Nanobody variants against the Tir chaperone

The target was the Tir chaperone from Citrobacter freundii: MSSRSELLLERFAEKIGIGTISFNENRLCSFVIDEIYYISLSDTNDEYMMIYGVCGKFPTDNPNFALEILNANLWFRENGGPYLCYESGAQSLLLALRFPLDDVTPEKLENEIEVVVKSMENLYLVLHNQGITLENEHMKIEEISSNDNKHYYAGR

The starting nanobody, numbered sequentially along its chain, was: EVQLLESGGGEVQPGGSLRLSCAASGFSFKLYVFSWYRQAPGKQREWVSTISRRGNTNYAESVKGRFTISRDNAKNTLYLQMSSLRAEDTAVYYCAKRKIRPASSPDKSYSWGQGTLVTVKP

The predicted pose of the binder on its target:
Amino acid sequence: MSSRSELLLERFAEKIGIGTISFNENRLCSFVIDEIYYISLSDTNDEYMMIYGVCGKFPTDNPNFALEILNANLWFRENGGPYLCYESGAQSLLLALRFPLDDVTPEKLENEIEVVVKSMENLYLVLHNQGITLENEHMKIEEISSNDNKHYYAGR
Amino acid sequence: EVQLLESGGGEVQPGGSLRLSCAASGFSFKLYVFSWYRQAPGKQREWVSTISRRGNTNYAESVKGRFTISRDNAKNTLYLQMSSLRAEDTAVYYCAKRKIRPASSPDKSYSWGQGTLVTVKP
Repeated sequence: MSSRSELLLERFAEKIGIGTISFNENRLCSFVIDEIYYISLSDTNDEYMMIYGVCGKFPTDNPNFALEILNANLWFRENGGPYLCYESGAQSLLLALRFPLDDVTPEKLENEIEVVVKSMENLYLVLHNQGITLENEHMKIEEISSNDNKHYYAGR
Repeated sequence: EVQLLESGGGEVQPGGSLRLSCAASGFSFKLYVFSWYRQAPGKQREWVSTISRRGNTNYAESVKGRFTISRDNAKNTLYLQMSSLRAEDTAVYYCAKRKIRPASSPDKSYSWGQGTLVTVKP
């Protein structure tokens, strides 16, 4: 059955020239921009779309990093951007943005993805200036989903 | 159909100027990074300039200060303003973009236009 999110995804793919993309059995759709920015899309009960920027492995050996991320969230949320979060199943740092599917257009989805990509660019620049490079190995989406996490993101 | 189409090439005297355009057909510009490349007869294709999503620009040393890349996302058009042209700038100029690819796809290739010829007379 085609849903609002499936129709939106189809129109978005056509708009940006990516060819055919679709949600997998776990309602995740992933694509790569610039060979750097791994983007995963998910829907929630055909009511909301989630955009995840998969930033890389969280450096768990740095005890102050979590506090730095929490502090950075004030800046992202104050400016209307995505939020930083940690997904423990894949030990990944994510940038996440949620928007309702009501009256949304392919143009709106494109704009929100652009916001996430620009936020990832800013994050990487800030981390680089601190001497930090995240591991950004591809995370299998199937492994994350098979851990019975029905409502969250695609990994890299 | 996804296409890039260059225009604006032609013959010009040394020291002259040309403005190249690259129009997108069948896709929206906003998420892509674009580049200009050129290929002189008998030579390998070489990078000329790149413009990011934010409009940040980079140039090959051989054209820095003489060429300006720009983009107009509302018109889905990329531009290359060329000034102070020299004989060694004679080439076919191509616009290019990296594909946005599904994560499962191995296709990391660029999409290219057909090219437009620039000839700087001796």

All structures and binding outcomes here were computed, not measured.

The first trial made P102V in CDR3. Taken on its own, the edit appeared to disfavor predicted binding strongly relative to the starting design, which served as the reference until a variant outranked it. Binder Pro102 had rested against target Ile18 and Ile21, whereas the valine variant could not be placed reliably. Proline's ring may have held the loop in a shape suited to this hydrophobic patch.

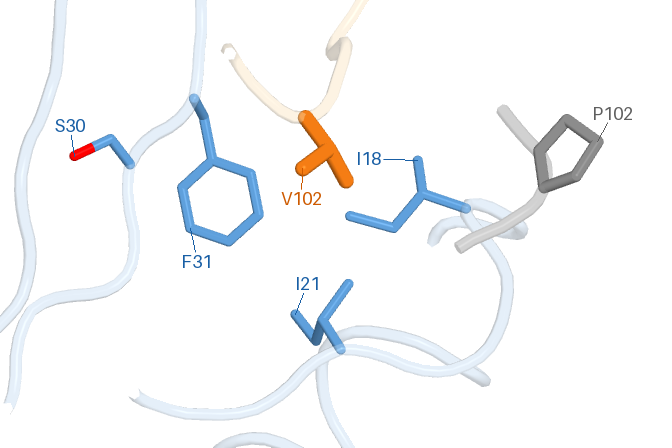
P102V near target Ile18 and Ile21, with the old binder overlaid on the new pose, the old side chain gray, the new one orange and target residues blue. Dashes in these pictures mark polar contacts in a single prediction; the text goes by what most predictions agree on, which may be fewer bonds.

Carrying R98Y in CDR3, the nanobody was predicted to be a weaker binder than the reference. Tyrosine kept arginine's contacts with target Asp34 and Glu35 and added His151, but binder Ser28 lost its backbone hydrogen bond to target Lys15. A positive side chain probably suited the two acidic neighbors better.

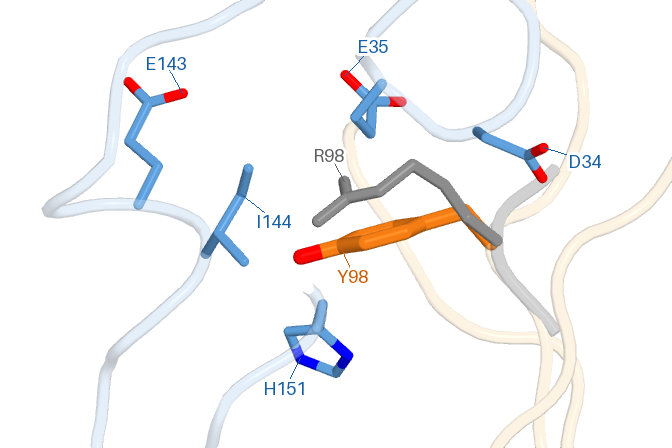
R98Y overlaid near target Asp34, Glu35 and His151.

After L31Y in CDR1, the nanobody was expected to bind far more loosely. Binder Leu31 had nestled among Phe12, Glu110, Ile113 and Glu114 on the target's helices. The variant yielded no trustworthy pose, suggesting that this site could not take a larger, more polar ring.

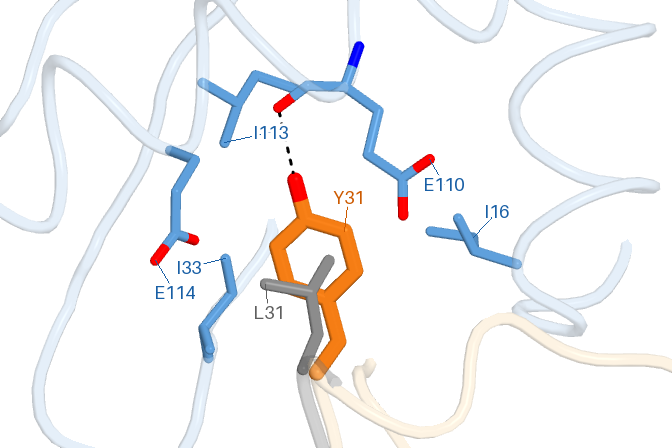
L31Y overlaid near target Glu110, Ile113 and Glu114.

The bottom line on R53N, in CDR2, was poorer predicted binding. Binder Arg53 had formed salt bridges with target Asp34 and Glu121 and lain against Val117. In a shifted pose, asparagine only grazed target Ile33, Glu114 and Val117. The short polar side chain seemingly gave up the charge pairs without offering useful packing in return.

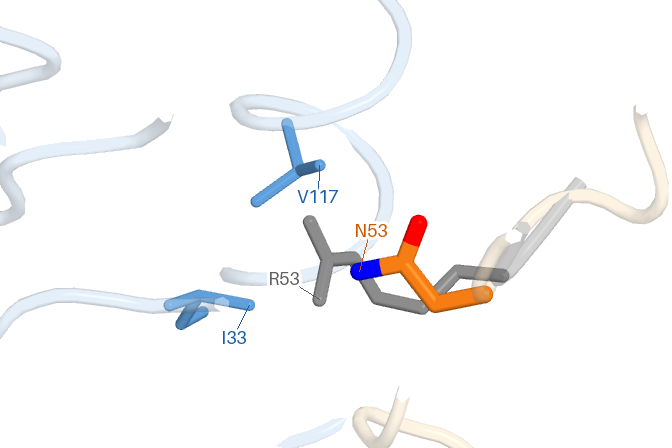
R53N overlaid near target Ile33 and Val117.

Per the model, R53I probably enhanced recognition of the target by a large margin, and this variant became the reference. Isoleucine also gave up both salt bridges, but it settled against target Val117 and Lys118. As the pose shifted, binder Ser52 gained a hydrogen bond to target Glu121, and binder Arg54 traded its salt bridge with that residue for a backbone hydrogen bond. Together with the asparagine result, this suggested that nonpolar packing mattered more than charge at position 53.

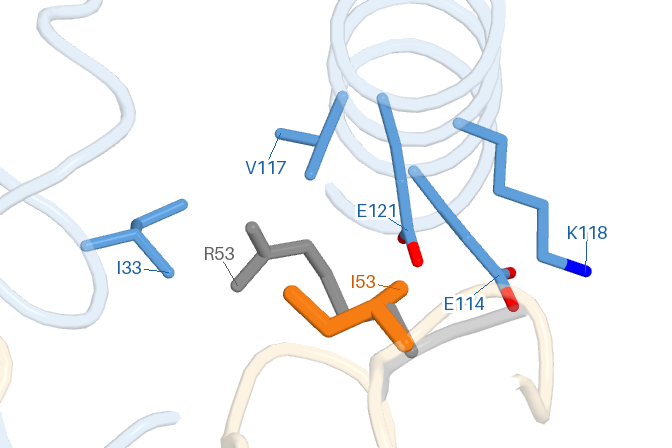
R53I overlaid near target Val117, Lys118 and Glu121.

The best guess from the predictions was that P102L weakened binding, so the reference kept proline. Leucine touched target Ile21 just as proline did, and that contact did not explain the drop. With valine also disfavored, proline's constraint on the backbone looked more important than hydrophobicity alone.

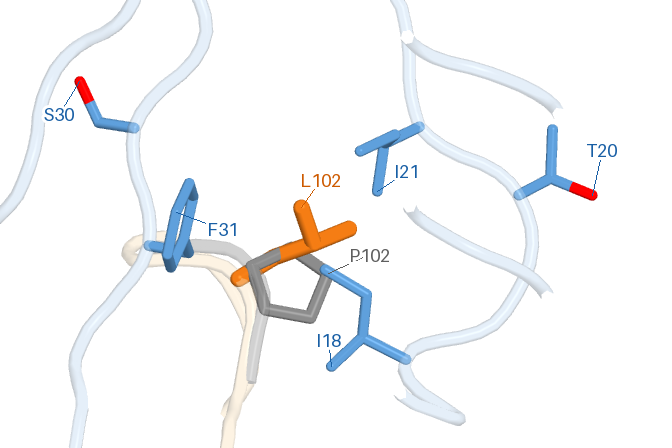
P102L near target Ile18, Ile21 and Phe31.

Taken as a pair, V33P in CDR1 and N58L in CDR2 appeared to disfavor modelled binding. Proline kept valine's contact with target Asp34 but lost Tyr152. Leucine touched target Asn149 and Tyr152, giving up asparagine's hydrogen bond to the target His151 backbone. Either edit could have been responsible, and neither was kept.

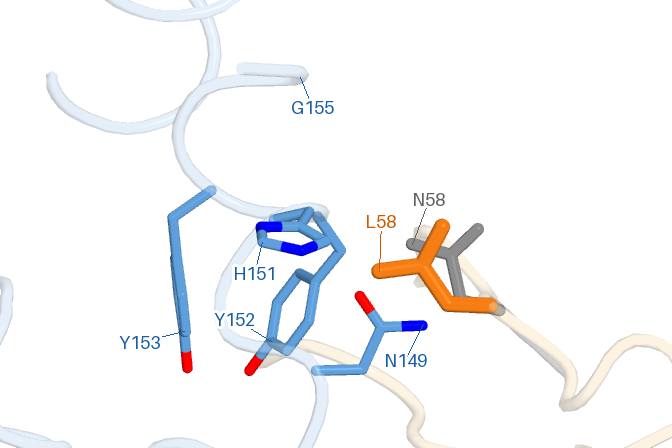
N58L near target Asn149, His151 and Tyr152.

Carrying K108R in CDR3, the nanobody was predicted to bind much like the reference, and the edit was set aside. Arginine retained lysine's contact with target Glu35 and added a salt bridge to it, while binder Ile100 lost touch with target Ile16. Either positive side chain seemed adequate here.

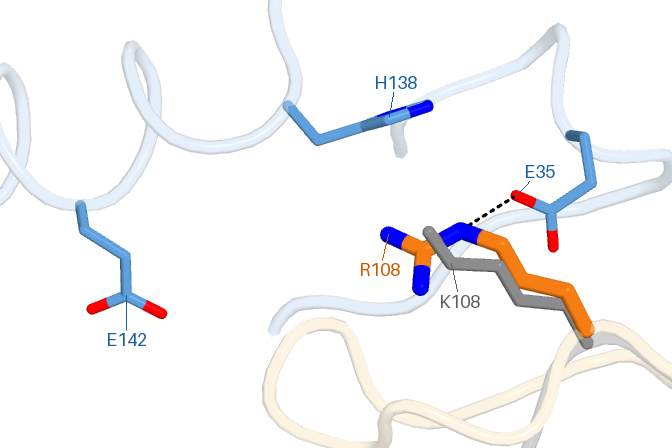
K108R near target Glu35, His138 and Glu142.

After N58E, the modelled nanobody likely bound as before, leaving the reference unchanged. Glutamate exchanged asparagine's contacts with target His151 and Tyr152 for a salt bridge with Arg156, at the end of the target chain. One polar interaction may simply have replaced another.

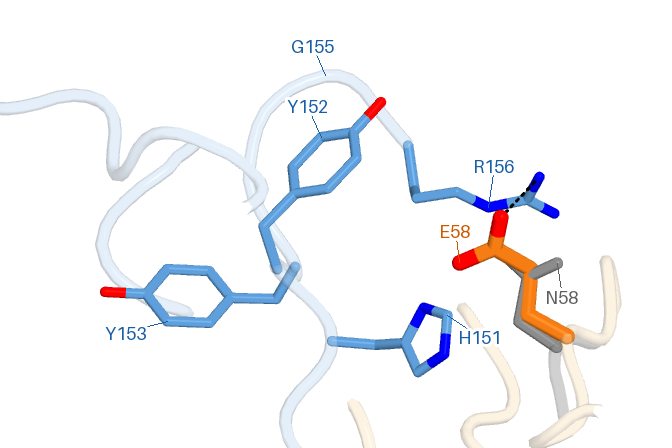
N58E near target His151, Tyr152 and Arg156.

For Y32R in CDR1 together with R54P in CDR2, the bottom line was poorer predicted binding. Binder Tyr32's hydrogen bond to the target Ile16 backbone gave way to a salt bridge with target Asp34. Proline, which has no backbone amide hydrogen, stayed against target Lys118 and Glu121 but lost the backbone hydrogen bond to Glu121. The pose moved, and binder Ser28 parted from target Lys15. The lost hydrogen bonds may have outweighed the new charge pair, though the effects of the two edits could not be separated.

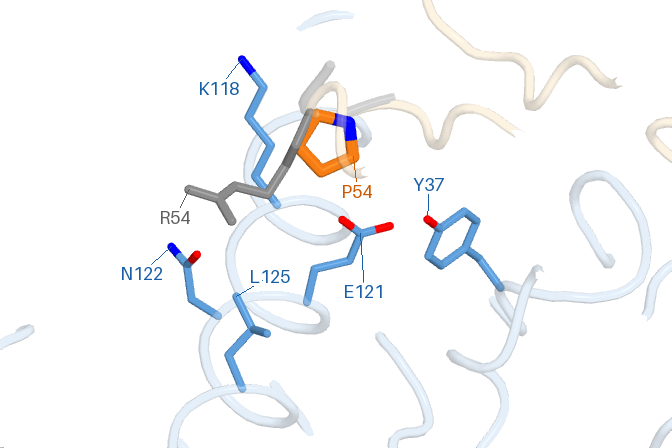
R54P near target Lys118, Glu121 and Asn122.

Per the model, F27W in CDR1 probably enhanced recognition slightly, and it joined R53I in the reference. Phenylalanine had only brushed target Lys15, Ile16 and Gly17. Tryptophan spread across target Phe12, Lys15, Ile16, Pro106, Glu107 and Glu110. The benefit of the larger ring may have been partly offset, since binder Ser28 lost its hold on target Lys15 and binder Leu31 lost target Phe12.

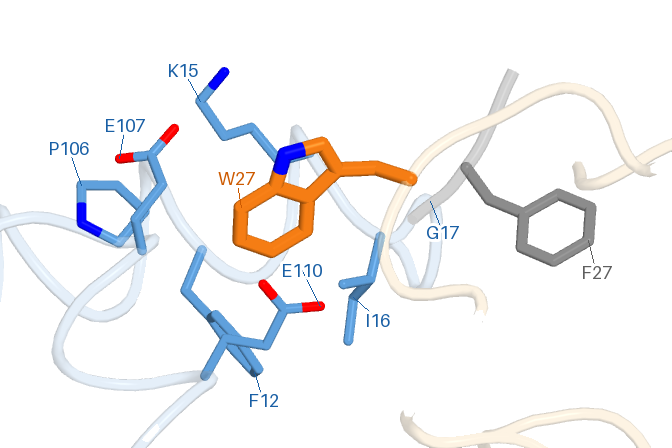
F27W near target Phe12, Lys15, Ile16 and Glu110.

The best guess for I100L, in CDR3, was that it weakened predicted binding. Binder Ile100 had sat against target Ile18, Phe31 and Ile33, and leucine kept all of these while adding Ile16. The contacts therefore did not account for the result, although isoleucine's branching close to the backbone might have fitted better.

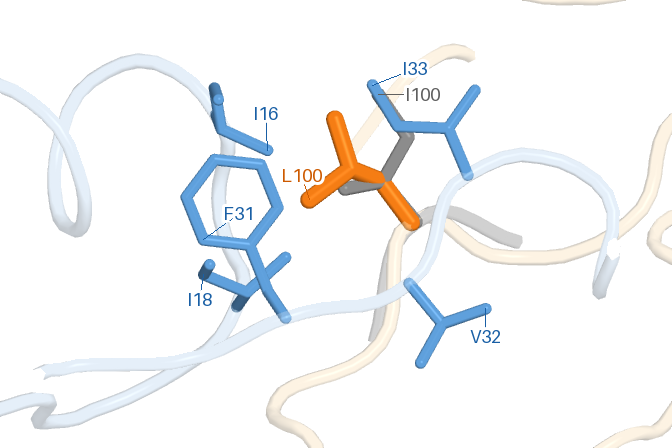
I100L near target Ile16, Ile18, Phe31 and Ile33.

Taken on its own in the reference containing F27W, K108R appeared neutral for predicted binding and was not retained. Arginine again added a salt bridge to the existing contact with target Glu35, and it now also reached target Lys140 and Ile144. Repulsion from the positive Lys140 may have tempered any gain, but the edit had been neutral without that contact too.

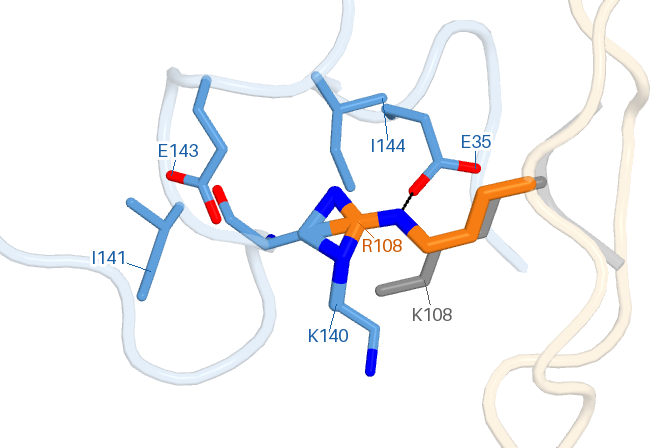
K108R near target Glu35, Lys140 and Ile144.

Carrying R54G in CDR2 and K99P in CDR3, the nanobody was predicted to be a stronger binder than the reference, and both edits were carried forward. Glycine shed arginine's packing against target Lys118, Glu121 and Asn122 but preserved the backbone hydrogen bond to Glu121. Binder Lys99 had scarcely reached target Val32 and Asp34, whereas Pro99 formed a hydrogen bond with Asp34, backbone to backbone. In the shifted pose, binder Leu31 regained target Phe12, and binder framework residues Tyr37 and Trp47 met target Arg156, while contacts with target Tyr152 fell away. Proline may have steadied CDR3 and glycine may have relaxed CDR2, but neither was tested alone.

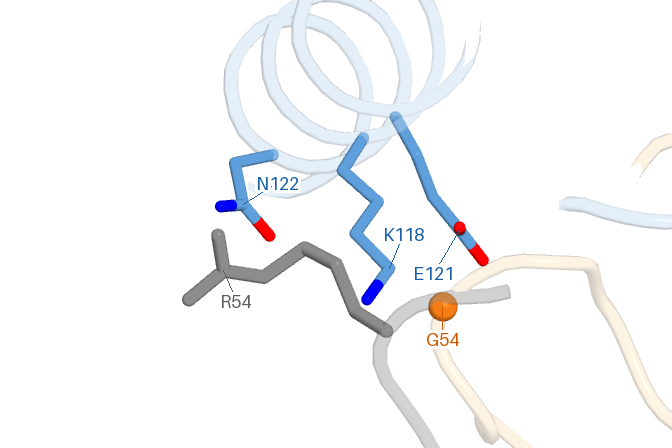
R54G near target Lys118, Glu121 and Asn122.

After A103T in CDR3, the nanobody was expected to bind about as before, so alanine stayed. Threonine preserved the backbone hydrogen bond with target Ser30 and the packing against Ser30 and Tyr38, adding target Phe31 as the pose shifted. The backbone pairing plausibly mattered more than the choice between these small side chains.

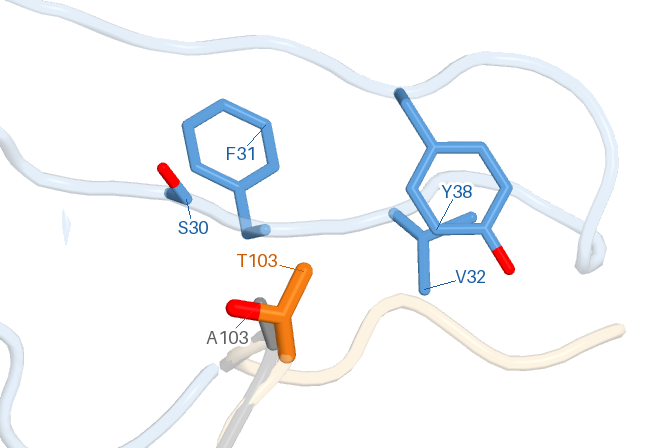
A103T near target Ser30, Phe31 and Tyr38.

The bottom line on S28Y, in CDR1, was far poorer predicted binding. In the reference, binder Ser28 had hydrogen bonded to target Glu110 and paired its backbone with that of target Lys15. Tyrosine still touched both residues, but both bonds vanished and the pose shifted. The bulky ring probably prevented the close approach that serine allowed.

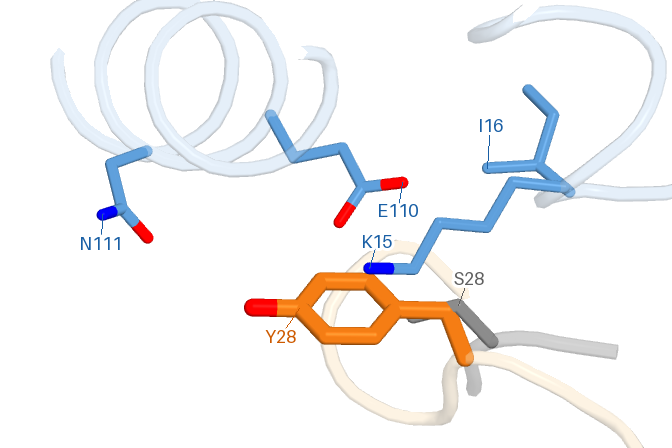
S28Y near target Lys15 and Glu110.

The best design overall combined F27W, R53I, R54G and K99P. It had a confidently modelled interface and ranked far above the start in predicted binding.

Its sequence was: EVQLLESGGGEVQPGGSLRLSCAASGWSFKLYVFSWYRQAPGKQREWVSTISIGGNTNYAESVKGRFTISRDNAKNTLYLQMSSLRAEDTAVYYCAKRPIRPASSPDKSYSWGQGTLVTVKP

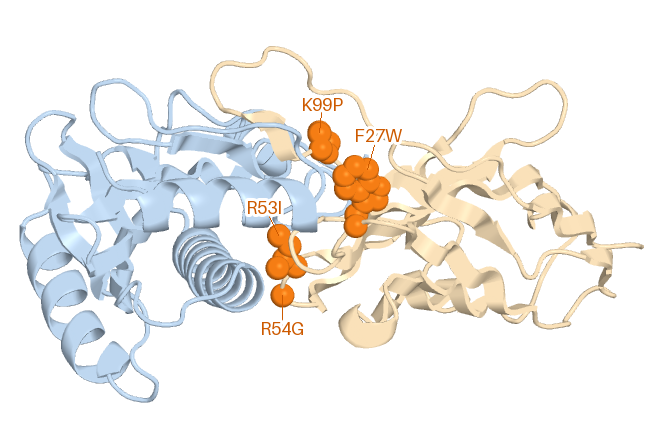
The whole final complex, with the target pale blue, the binder pale orange and the side chains that differ from the start shown as orange spheres.

The predictions favored a binder that set CDR1 and CDR2 against the target's helices. In CDR1, that meant a small, hydrogen-bonding Ser28 beside target Lys15 and Glu110, an aliphatic Leu31 against target Phe12 and Ile113, and Tyr32 bonded to the target Ile16 backbone. Binder Lys30, never varied, paired with target Glu114. Tryptophan was mildly preferred at binder position 27, though in the final complex it rested only on target Ile16 and Gly17. In CDR2, the largest gain came from hydrophobic Ile53 on target Val117, with binder Ser52, Gly54 and Asn56 hydrogen bonding to target Glu121 nearby.

Along the target's strands and loops, the predictions favored a CDR3 whose Pro99, Arg101 and Ala103 paired their backbones with target Asp34, Val32 and Ser30, respectively. Binder Ile100 covered target Ile16, Ile18 and Ile33, binder Pro102 met target Ile21, and positive side chains at binder positions 98, 101 and 108 faced the target's acidic Asp34 and Glu35.

They disfavored tyrosine at binder positions 28, 31 and 98, asparagine at 53, leucine at 100, and valine or leucine at 102, as well as V33P with N58L and Y32R with R54P. Extra salt bridges from positions 58 and 108 brought no clear predicted gain.